Engineer: The target is a DUF3224 domain-containing protein from Gammaproteobacteria.

Target sequence: MELSGTFQITDWQENVDKELSDGAKLSTAVVQQSYTGDLTGSSEVRYQLCYDAHGDAIFVGFETLTLNADHAPAILVLQHSGAFKNGIASSQFTVVASSADASLLGRSGSFKSTEGGKAEYQLCMPRIG

Starting nanobody, numbered sequentially: EVQLQESGGGLVQAGGSLRLSCAASGSTDDIFRMGWYRQAPGKQREVVAVIKNDGSTNYVDSVKGRFTISRDNAKNTVYLQMNSLKPEDTAVYYCNVRIIAWPAKEEWGKGTLVTVSS

A model of the two together, with the target as the first chain:
Amino acid sequence: MELSGTFQITDWQENVDKELSDGAKLSTAVVQQSYTGDLTGSSEVRYQLCYDAHGDAIFVGFETLTLNADHAPAILVLQHSGAFKNGIASSQFTVVASSADASLLGRSGSFKSTEGGKAEYQLCMPRIG
Amino acid sequence: EVQLQESGGGLVQAGGSLRLSCAASGSTDDIFRMGWYRQAPGKQREVVAVIKNDGSTNYVDSVKGRFTISRDNAKNTVYLQMNSLKPEDTAVYYCNVRIIAWPAKEEWGKGTLVTVSS
């Protein structure tokens, strides 16, 4: 029992918070995304990124995902921990808040970027039944 | 990859007008924002105007009502119409595009000098 699909980045605002040596830097990004697949809706993710001198990075962040629903949007908050390496971003995340479906709270998931600002995501069932 | 070519800078009297152009070529389908920045001598580069794919625009306060950013999608070209120019508008003007990717990419033009004499 796994929820999966694709998201598309639709906007990316980034500020360099601190220059480090040899082109390394700390940045904050606010990113807008559109979800399709088993989760449909839109999200805003706020990343903190640590780039090395080669442009690879590690990052953390919180994503607010607003899911389409019949009456009121369901809101999930995802806590991300990830890396950007060799042109590919990947993240492990956990649902840390869930407004409408408490069974999602604490679930783990991941994404891996593809071309054109897209990514494939999975939201997994707990391994322990 | 995106390449940018700027034109339209030069010397103009205060109160005059100039029109800057920036043509984007290459892999332009992923551009989500185009804009103009400027850098006066001894100052930091600042945003002047931006235009997004949905046509929405934003301007720094000092140019509102005098400058207009526009885009020709068929030519992948962004324009900056600069009216009622003042000596304080003197700067090197840079074209900038932002490209959808993880993380987003930027490309910068080489810049075009605008000098406004009194």
């Amino acid at each position: 029992m796994e929820l999966s699909g694709t998201f598309q980045i639709t906007d990316w605002q980034e500020n360099v918070d601190k220059e480090l040596s040899d082109g390394a830097k700390l940045s904050t990004a606010v990113v807008q995304q559109s979800y399709t697949g088993d989760l449909t809706g839109s999200s805003e993710v706020r990343y903190q990124l640590c780039y090395d001198a080669h442009g690879d990075a590690i990052f953390v962040g919180f994503e607010t995902l607003t899911l389409n629903a019949d009456h009121a949007p369901a809101i999930l908050v995802l806590q991300h921990s990830g890396a950007f390496k060799n042109g590919i971003a990947s993240s492990q995340f956990t649902v840390v808040a869930s407004s409408a479906d408490a069974s999602l709270l604490g679930r783990s998931g991941s994404f891996k970027s593809t071309e054109g600002g897209k990514a494939e995501y999975q939201l997994c069932m707990p391994r322990i039944g | 990859e995106v390449q940018l070519q700027e034109s339209g800078g030069g010397l103009v009297q205060a109160g005059g007008s100039l029109r800057l152009s920036c043509a984007a070529s290459g892999s332009t389908d992923d551009i989500f924002r185009m804009g103009w920045y400027r850098q006066a001598p001894g100052k930091q580069r600042e945003v002047v105007a931006v235009i997004k794919n949905d046509g929405s625009t934003n301007y720094v306060d000092s140019v509102k009502g005098r400058f207009t950013i526009s885009r020709d999608n068929a030519k992948n070209t962004v324009y900056l119409q600069m009216n009622s120019l003042k000596p304080e508008d003197t700067a090197v003007y840079y074209c900038n595009v932002r490209i959808i990717a993880w993380p987003a990419k930027e490309e910068w033009g080489k810049g075009t000098l605008v000098t406004v004499s009194s």

Analyst: All structures and binding effects here come from computation, not measurement.

Engineer: What does I100F do in the binder's CDR3?

Analyst: It is expected to reduce affinity sharply. Ile100 rests against the target's Ile9 and Thr10, whereas with phenylalanine the nanobody has no reliable placement. A rigid aromatic ring may fit this stretch of strand poorly.

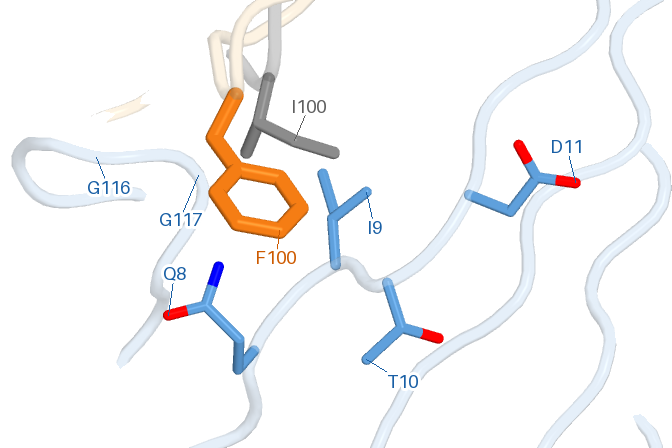
I100F beside target Ile9 and Thr10, with the old side chain gray, the new one orange and target residues blue. Throughout, dashed lines are the polar contacts of just the one model drawn; the text goes by what most predictions agree on, which may be fewer bonds.

Engineer: And I100H together with A104V, also in CDR3?

Analyst: The modelled interface deteriorates badly. Ile100 meets target Ile9 and Thr10, and Ala104 meets target Trp12, but the variant's docking is uncertain. The polar histidine ring, the branched valine or both could be responsible.

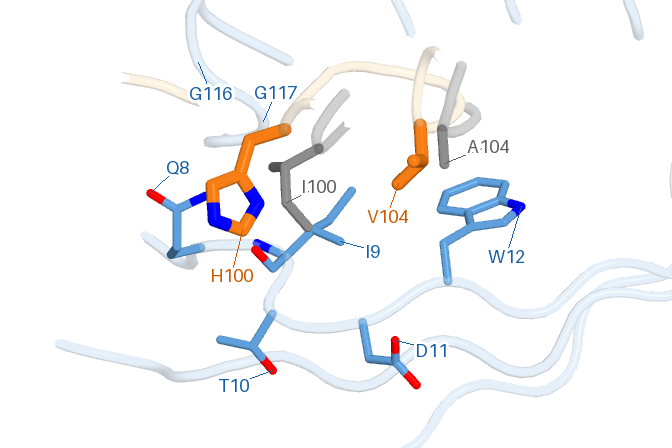
I100H and A104V with target Ile9, Thr10 and Trp12.

Engineer: What about P103L in the same loop?

Analyst: A large drop in affinity is expected. Pro103 nestles against the target's Trp12 and Phe84, while leucine yields no dependable complex. Both are hydrophobic, so proline's compact ring or its restraint on the backbone probably matters.

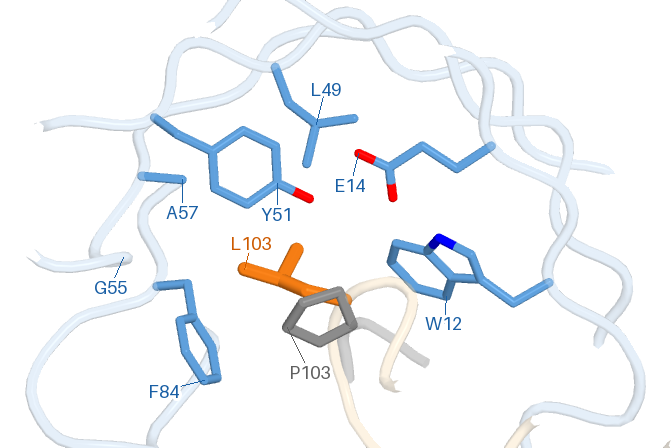
P103L near target Trp12 and Phe84.

Engineer: How does R98F fare, earlier in CDR3?

Analyst: It makes the modelled interface deteriorate severely. Arg98 hydrogen-bonds to target Gln13. Phenylalanine cannot make that bond, which may help explain why no clear binding arrangement emerges.

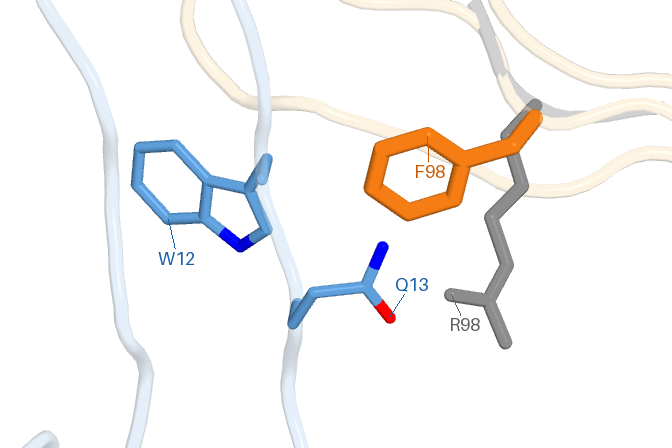
R98F laid onto the earlier design's pose, with target Trp12 and Gln13.

Engineer: Suppose we combine D30G in CDR1 with I100L.

Analyst: That is expected to enhance affinity, and this design becomes the current lead. Asp30 only grazes target Gly116, and glycine makes no lasting contact. Leu100 keeps isoleucine's partners, target Ile9 and Thr10. Leucine may fit more comfortably, or losing the charge and loosening CDR1 may help, but neither change can be credited alone.

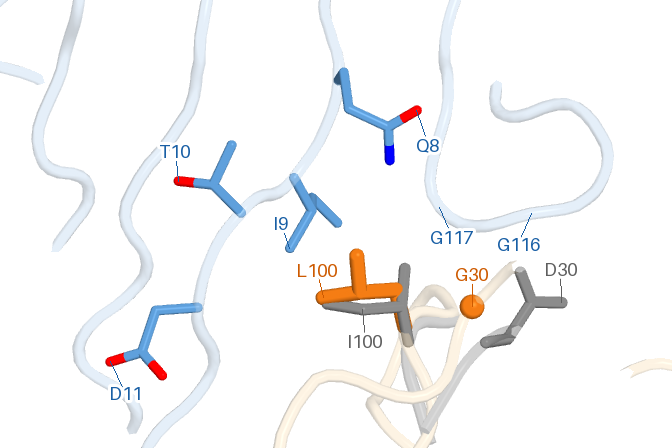
I100L and D30G with target Ile9, Thr10 and Gly116.

Engineer: With both carried forward, what does A104W do?

Analyst: The modelled interface deteriorates greatly. Ala104 lies against target Trp12, and tryptophan in its place leaves the docking unresolved. There is probably too little room for such a large side chain.

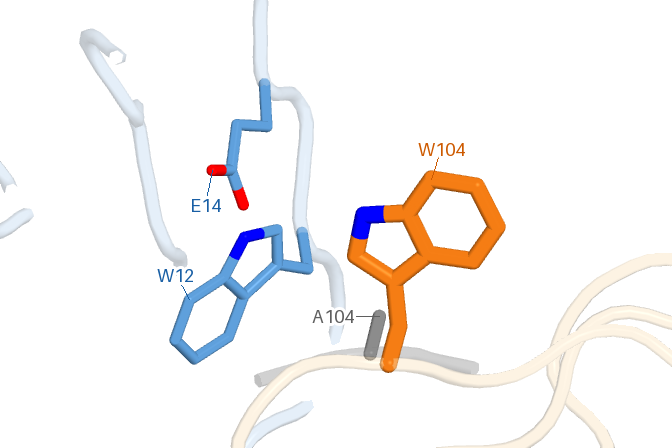
A104W beside target Trp12 and Glu14.

Engineer: And L100Y on the current lead?

Analyst: Affinity is expected to fall steeply. Leucine's packing on target Ile9 and Thr10 gives way to an uncertain complex. As with phenylalanine, a ring seems a poor substitute for an aliphatic chain here.

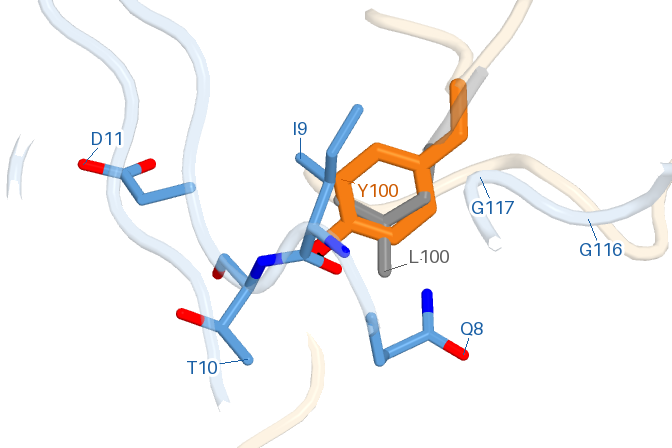
L100Y near target Ile9 and Thr10.

Engineer: What happens with W102I and P103Y, neighbours in CDR3?

Analyst: Together they are expected to reduce affinity drastically. Trp102 sits in a largely hydrophobic pocket formed by target Ile9, Trp12, Tyr47, Leu49, Phe59, Phe84 and Ala89, while Pro103 touches Trp12 and Phe84. The variant finds no convincing position. Isoleucine may underfill the pocket and tyrosine may distort the loop, but their effects cannot be separated.

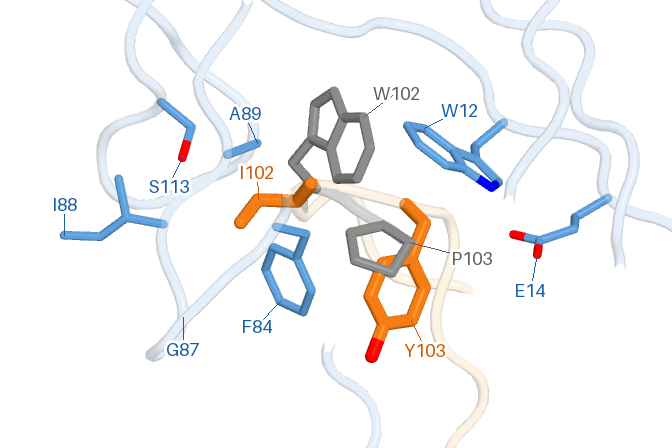
W102I and P103Y laid onto the earlier design's pose, with target Trp12, Phe84 and Ala89.

Engineer: What about W102L alone?

Analyst: The modelled interface deteriorates heavily. Tryptophan reaches across the target pocket from Ile9 to Phe84, whereas leucine gives no trustworthy placement. Hydrophobicity alone seems insufficient without the broad, flat indole ring.

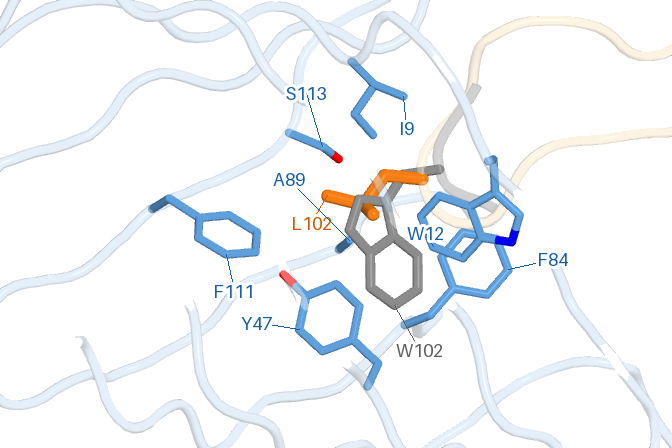
W102L among target Ile9, Trp12, Tyr47 and Phe84.

Engineer: How about pairing L100W with P103Y?

Analyst: Expected affinity is much reduced against the current lead. Leu100 on target Ile9 and Thr10, and Pro103 on Trp12 and Phe84, both become bulky aromatics, and the binding geometry turns uncertain. Either could crowd the surface.

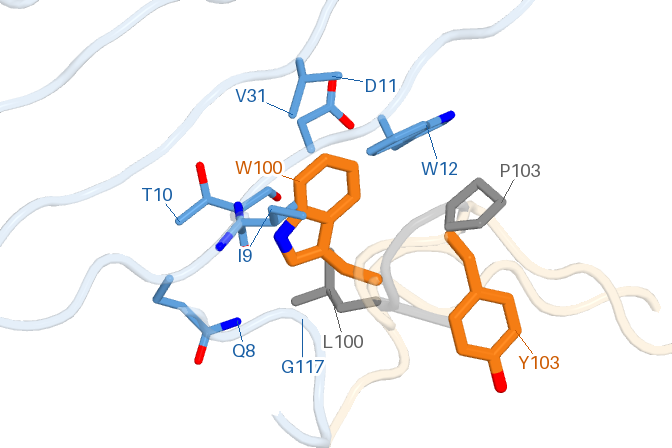
L100W and P103Y laid onto the earlier design's pose, with target Ile9, Thr10 and Trp12.

Engineer: And L100F with A104V?

Analyst: Here the modelled interface deteriorates sharply. With no reliable complex, nothing clearly replaces the contacts of Leu100 with target Ile9 and Thr10, or Ala104 with Trp12. Phe100 alone has a similar effect in the starting design, so this says little about valine.

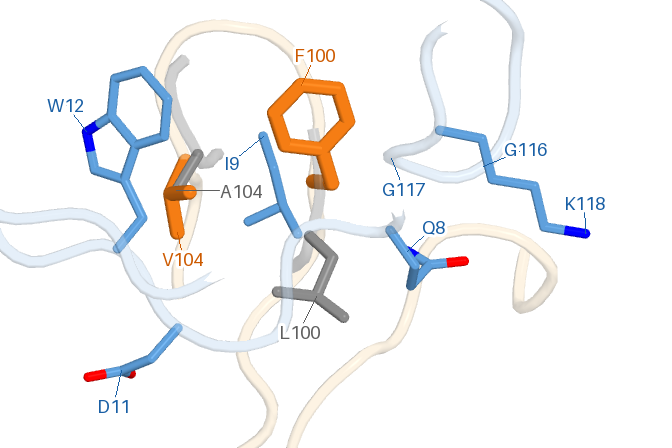
L100F and A104V near target Ile9 and Trp12.

Engineer: What does A104S do?

Analyst: Expected affinity is essentially unchanged, and the current lead keeps alanine. Serine leans on target Trp12 just as alanine does. Set beside the tryptophan result, this suggests that small size matters more here than strict hydrophobicity.

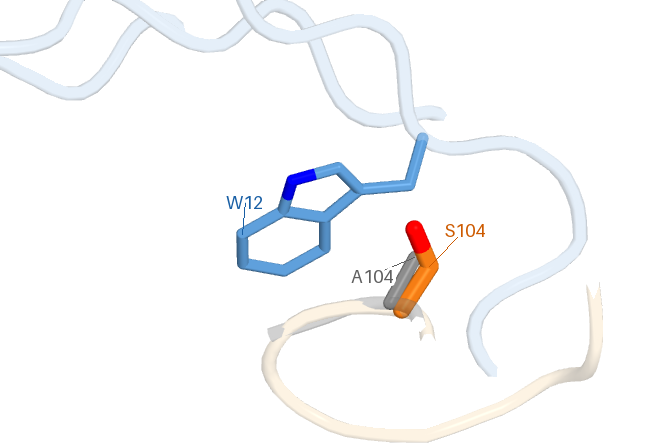
A104S beside target Trp12.

Engineer: What about P103V?

Analyst: It is expected to reduce affinity greatly. Proline's fit against target Trp12 and Phe84 gives way to an ill-defined complex. Valine is close to proline in size, which points to ring shape or backbone restraint as the missing feature.

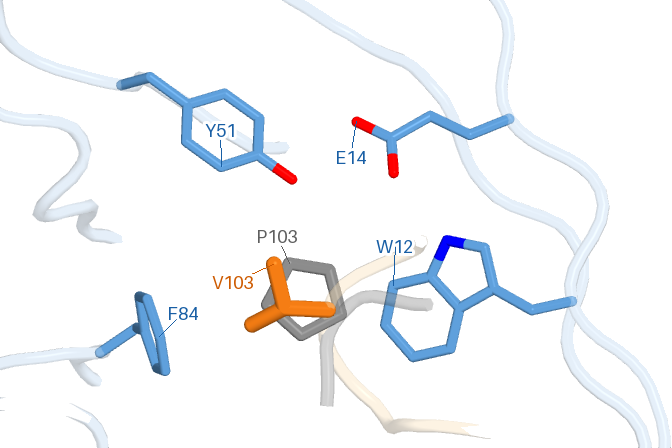
P103V laid onto the earlier design's pose, with target Trp12 and Phe84.

Engineer: Suppose P103L comes with A104V.

Analyst: The modelled interface deteriorates severely. Both original residues touch target Trp12, with proline also meeting Phe84, and the variant cannot be placed dependably. Leu103 alone does similar damage to the starting design, so valine's part stays unknown.

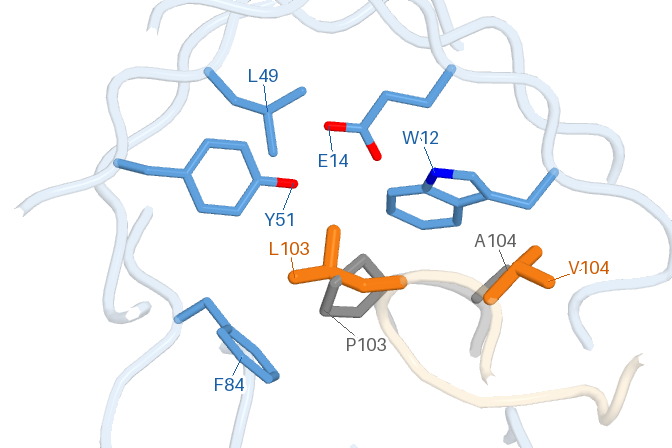
P103L and A104V with target Trp12 and Phe84.

Engineer: How does W102E compare with the current lead?

Analyst: A major loss of affinity is expected. The indole that fills the target pocket is gone, and no credible docking remains. Glutamate is smaller, like leucine, and burying its charge among hydrophobic residues would probably add a further cost.

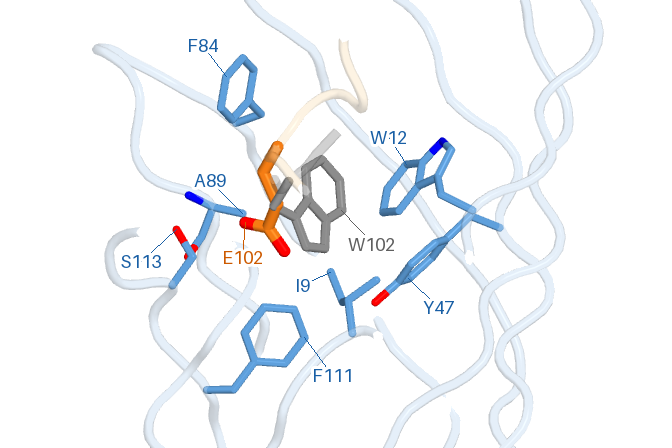
W102E laid onto the earlier design's pose, with target Ile9, Trp12, Tyr47 and Phe84.

Engineer: And F32Y in CDR1 alongside P103V?

Analyst: That pair makes the modelled interface deteriorate badly. In the current lead, Phe32 rests on target Asp11, and Pro103 on Trp12 and Phe84, while the variant's position is unclear. Val103 alone is enough for such a loss, so tyrosine's added hydroxyl cannot be judged.

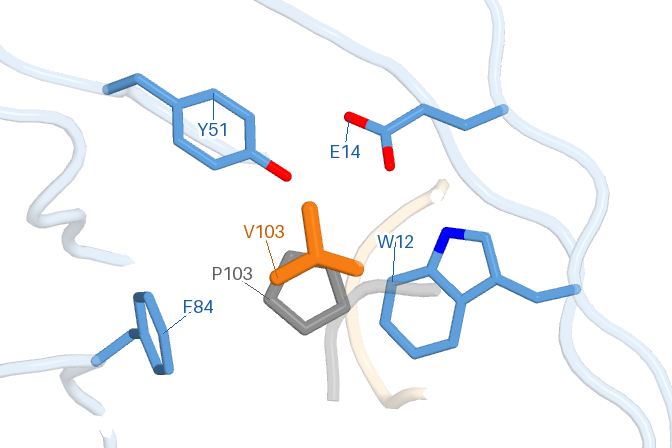
P103V laid onto the earlier design's pose, with target Trp12, Tyr51 and Phe84.

Engineer: What does R33Q do in CDR1?

Analyst: The modelled interface improves, making this the current lead. Arg33 has no persistent target contact, whereas glutamine brushes target Gln13. The binder's Arg98 also regains the hydrogen bond to Gln13 that it has in the starting design but lacks in the previous lead. Removing a nearby positive charge may let Arg98 settle, so the benefit could be indirect.

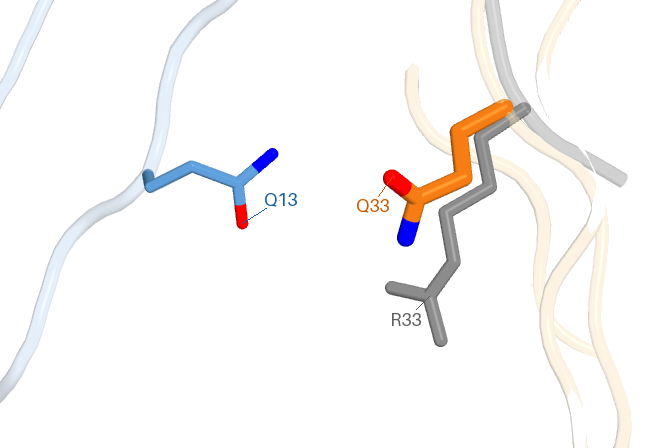
R33Q near target Gln13.

Engineer: Keeping Gln33, what about L100S with P103L?

Analyst: They are expected to reduce affinity substantially. Leu100 covers target Ile9 and Thr10, and Pro103 meets Trp12 and Phe84, but the variant has no well-defined bound position. Serine offers less hydrophobic surface, although losing proline could explain the result by itself.

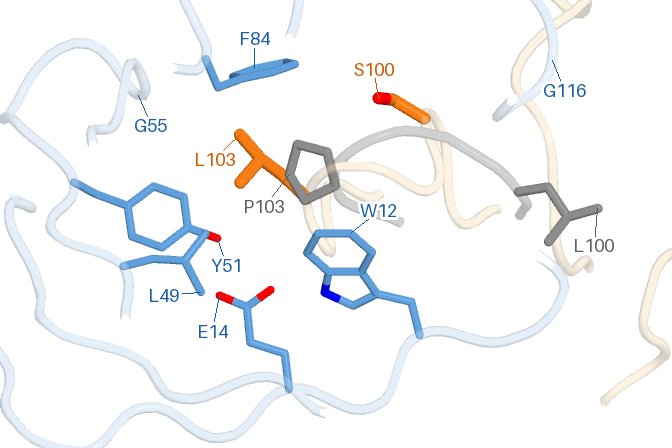
P103L and L100S with target Trp12, Phe84 and Gly116.

Engineer: Which design is best overall?

Analyst: The one carrying D30G, R33Q and I100L. It is expected to enhance affinity greatly over the start, and its interface is modelled with confidence.

Final sequence: EVQLQESGGGLVQAGGSLRLSCAASGSTDGIFQMGWYRQAPGKQREVVAVIKNDGSTNYVDSVKGRFTISRDNAKNTVYLQMNSLKPEDTAVYYCNVRILAWPAKEEWGKGTLVTVSS

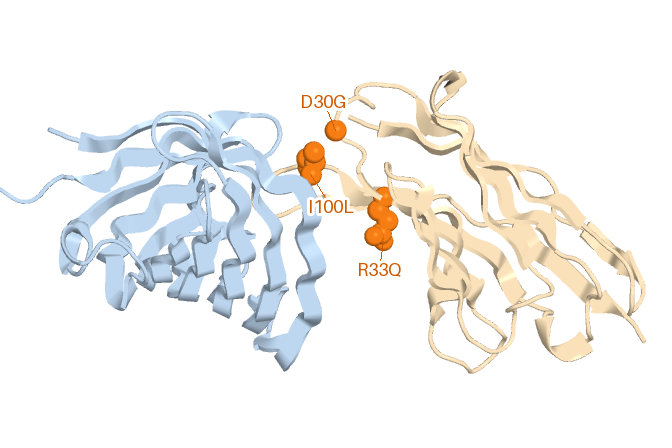
The whole final complex, with the target pale blue, the binder pale orange and the side chains that differ from the start as orange spheres.

Engineer: So what does this target want from a binder?

Analyst: The predictions favor a CDR3 anchored by Trp102 in the target pocket of Ile9, Trp12, Tyr47, Leu49, Phe59, Phe84 and Ala89, joined by Phe111 in the best design. Beside it they favor Pro103 against target Trp12 and Phe84, and a small residue at 104, alanine or serine. Position 100 suits leucine or isoleucine against target Ile9 and Thr10.

Around that core, Arg98 hydrogen-bonds to target Gln13, and glutamine is preferred to arginine at binder position 33. The binder's Phe32 packs on target Asp11 and Trp12, and Lys52 in CDR2 forms a salt bridge with Asp11, though neither is changed in isolation.

The predictions argue against aromatic rings at 98 or 100, a smaller or charged residue at 102, replacing the proline at 103, and tryptophan-sized bulk at 104. They favor keeping the shape of this core and making modest changes around it.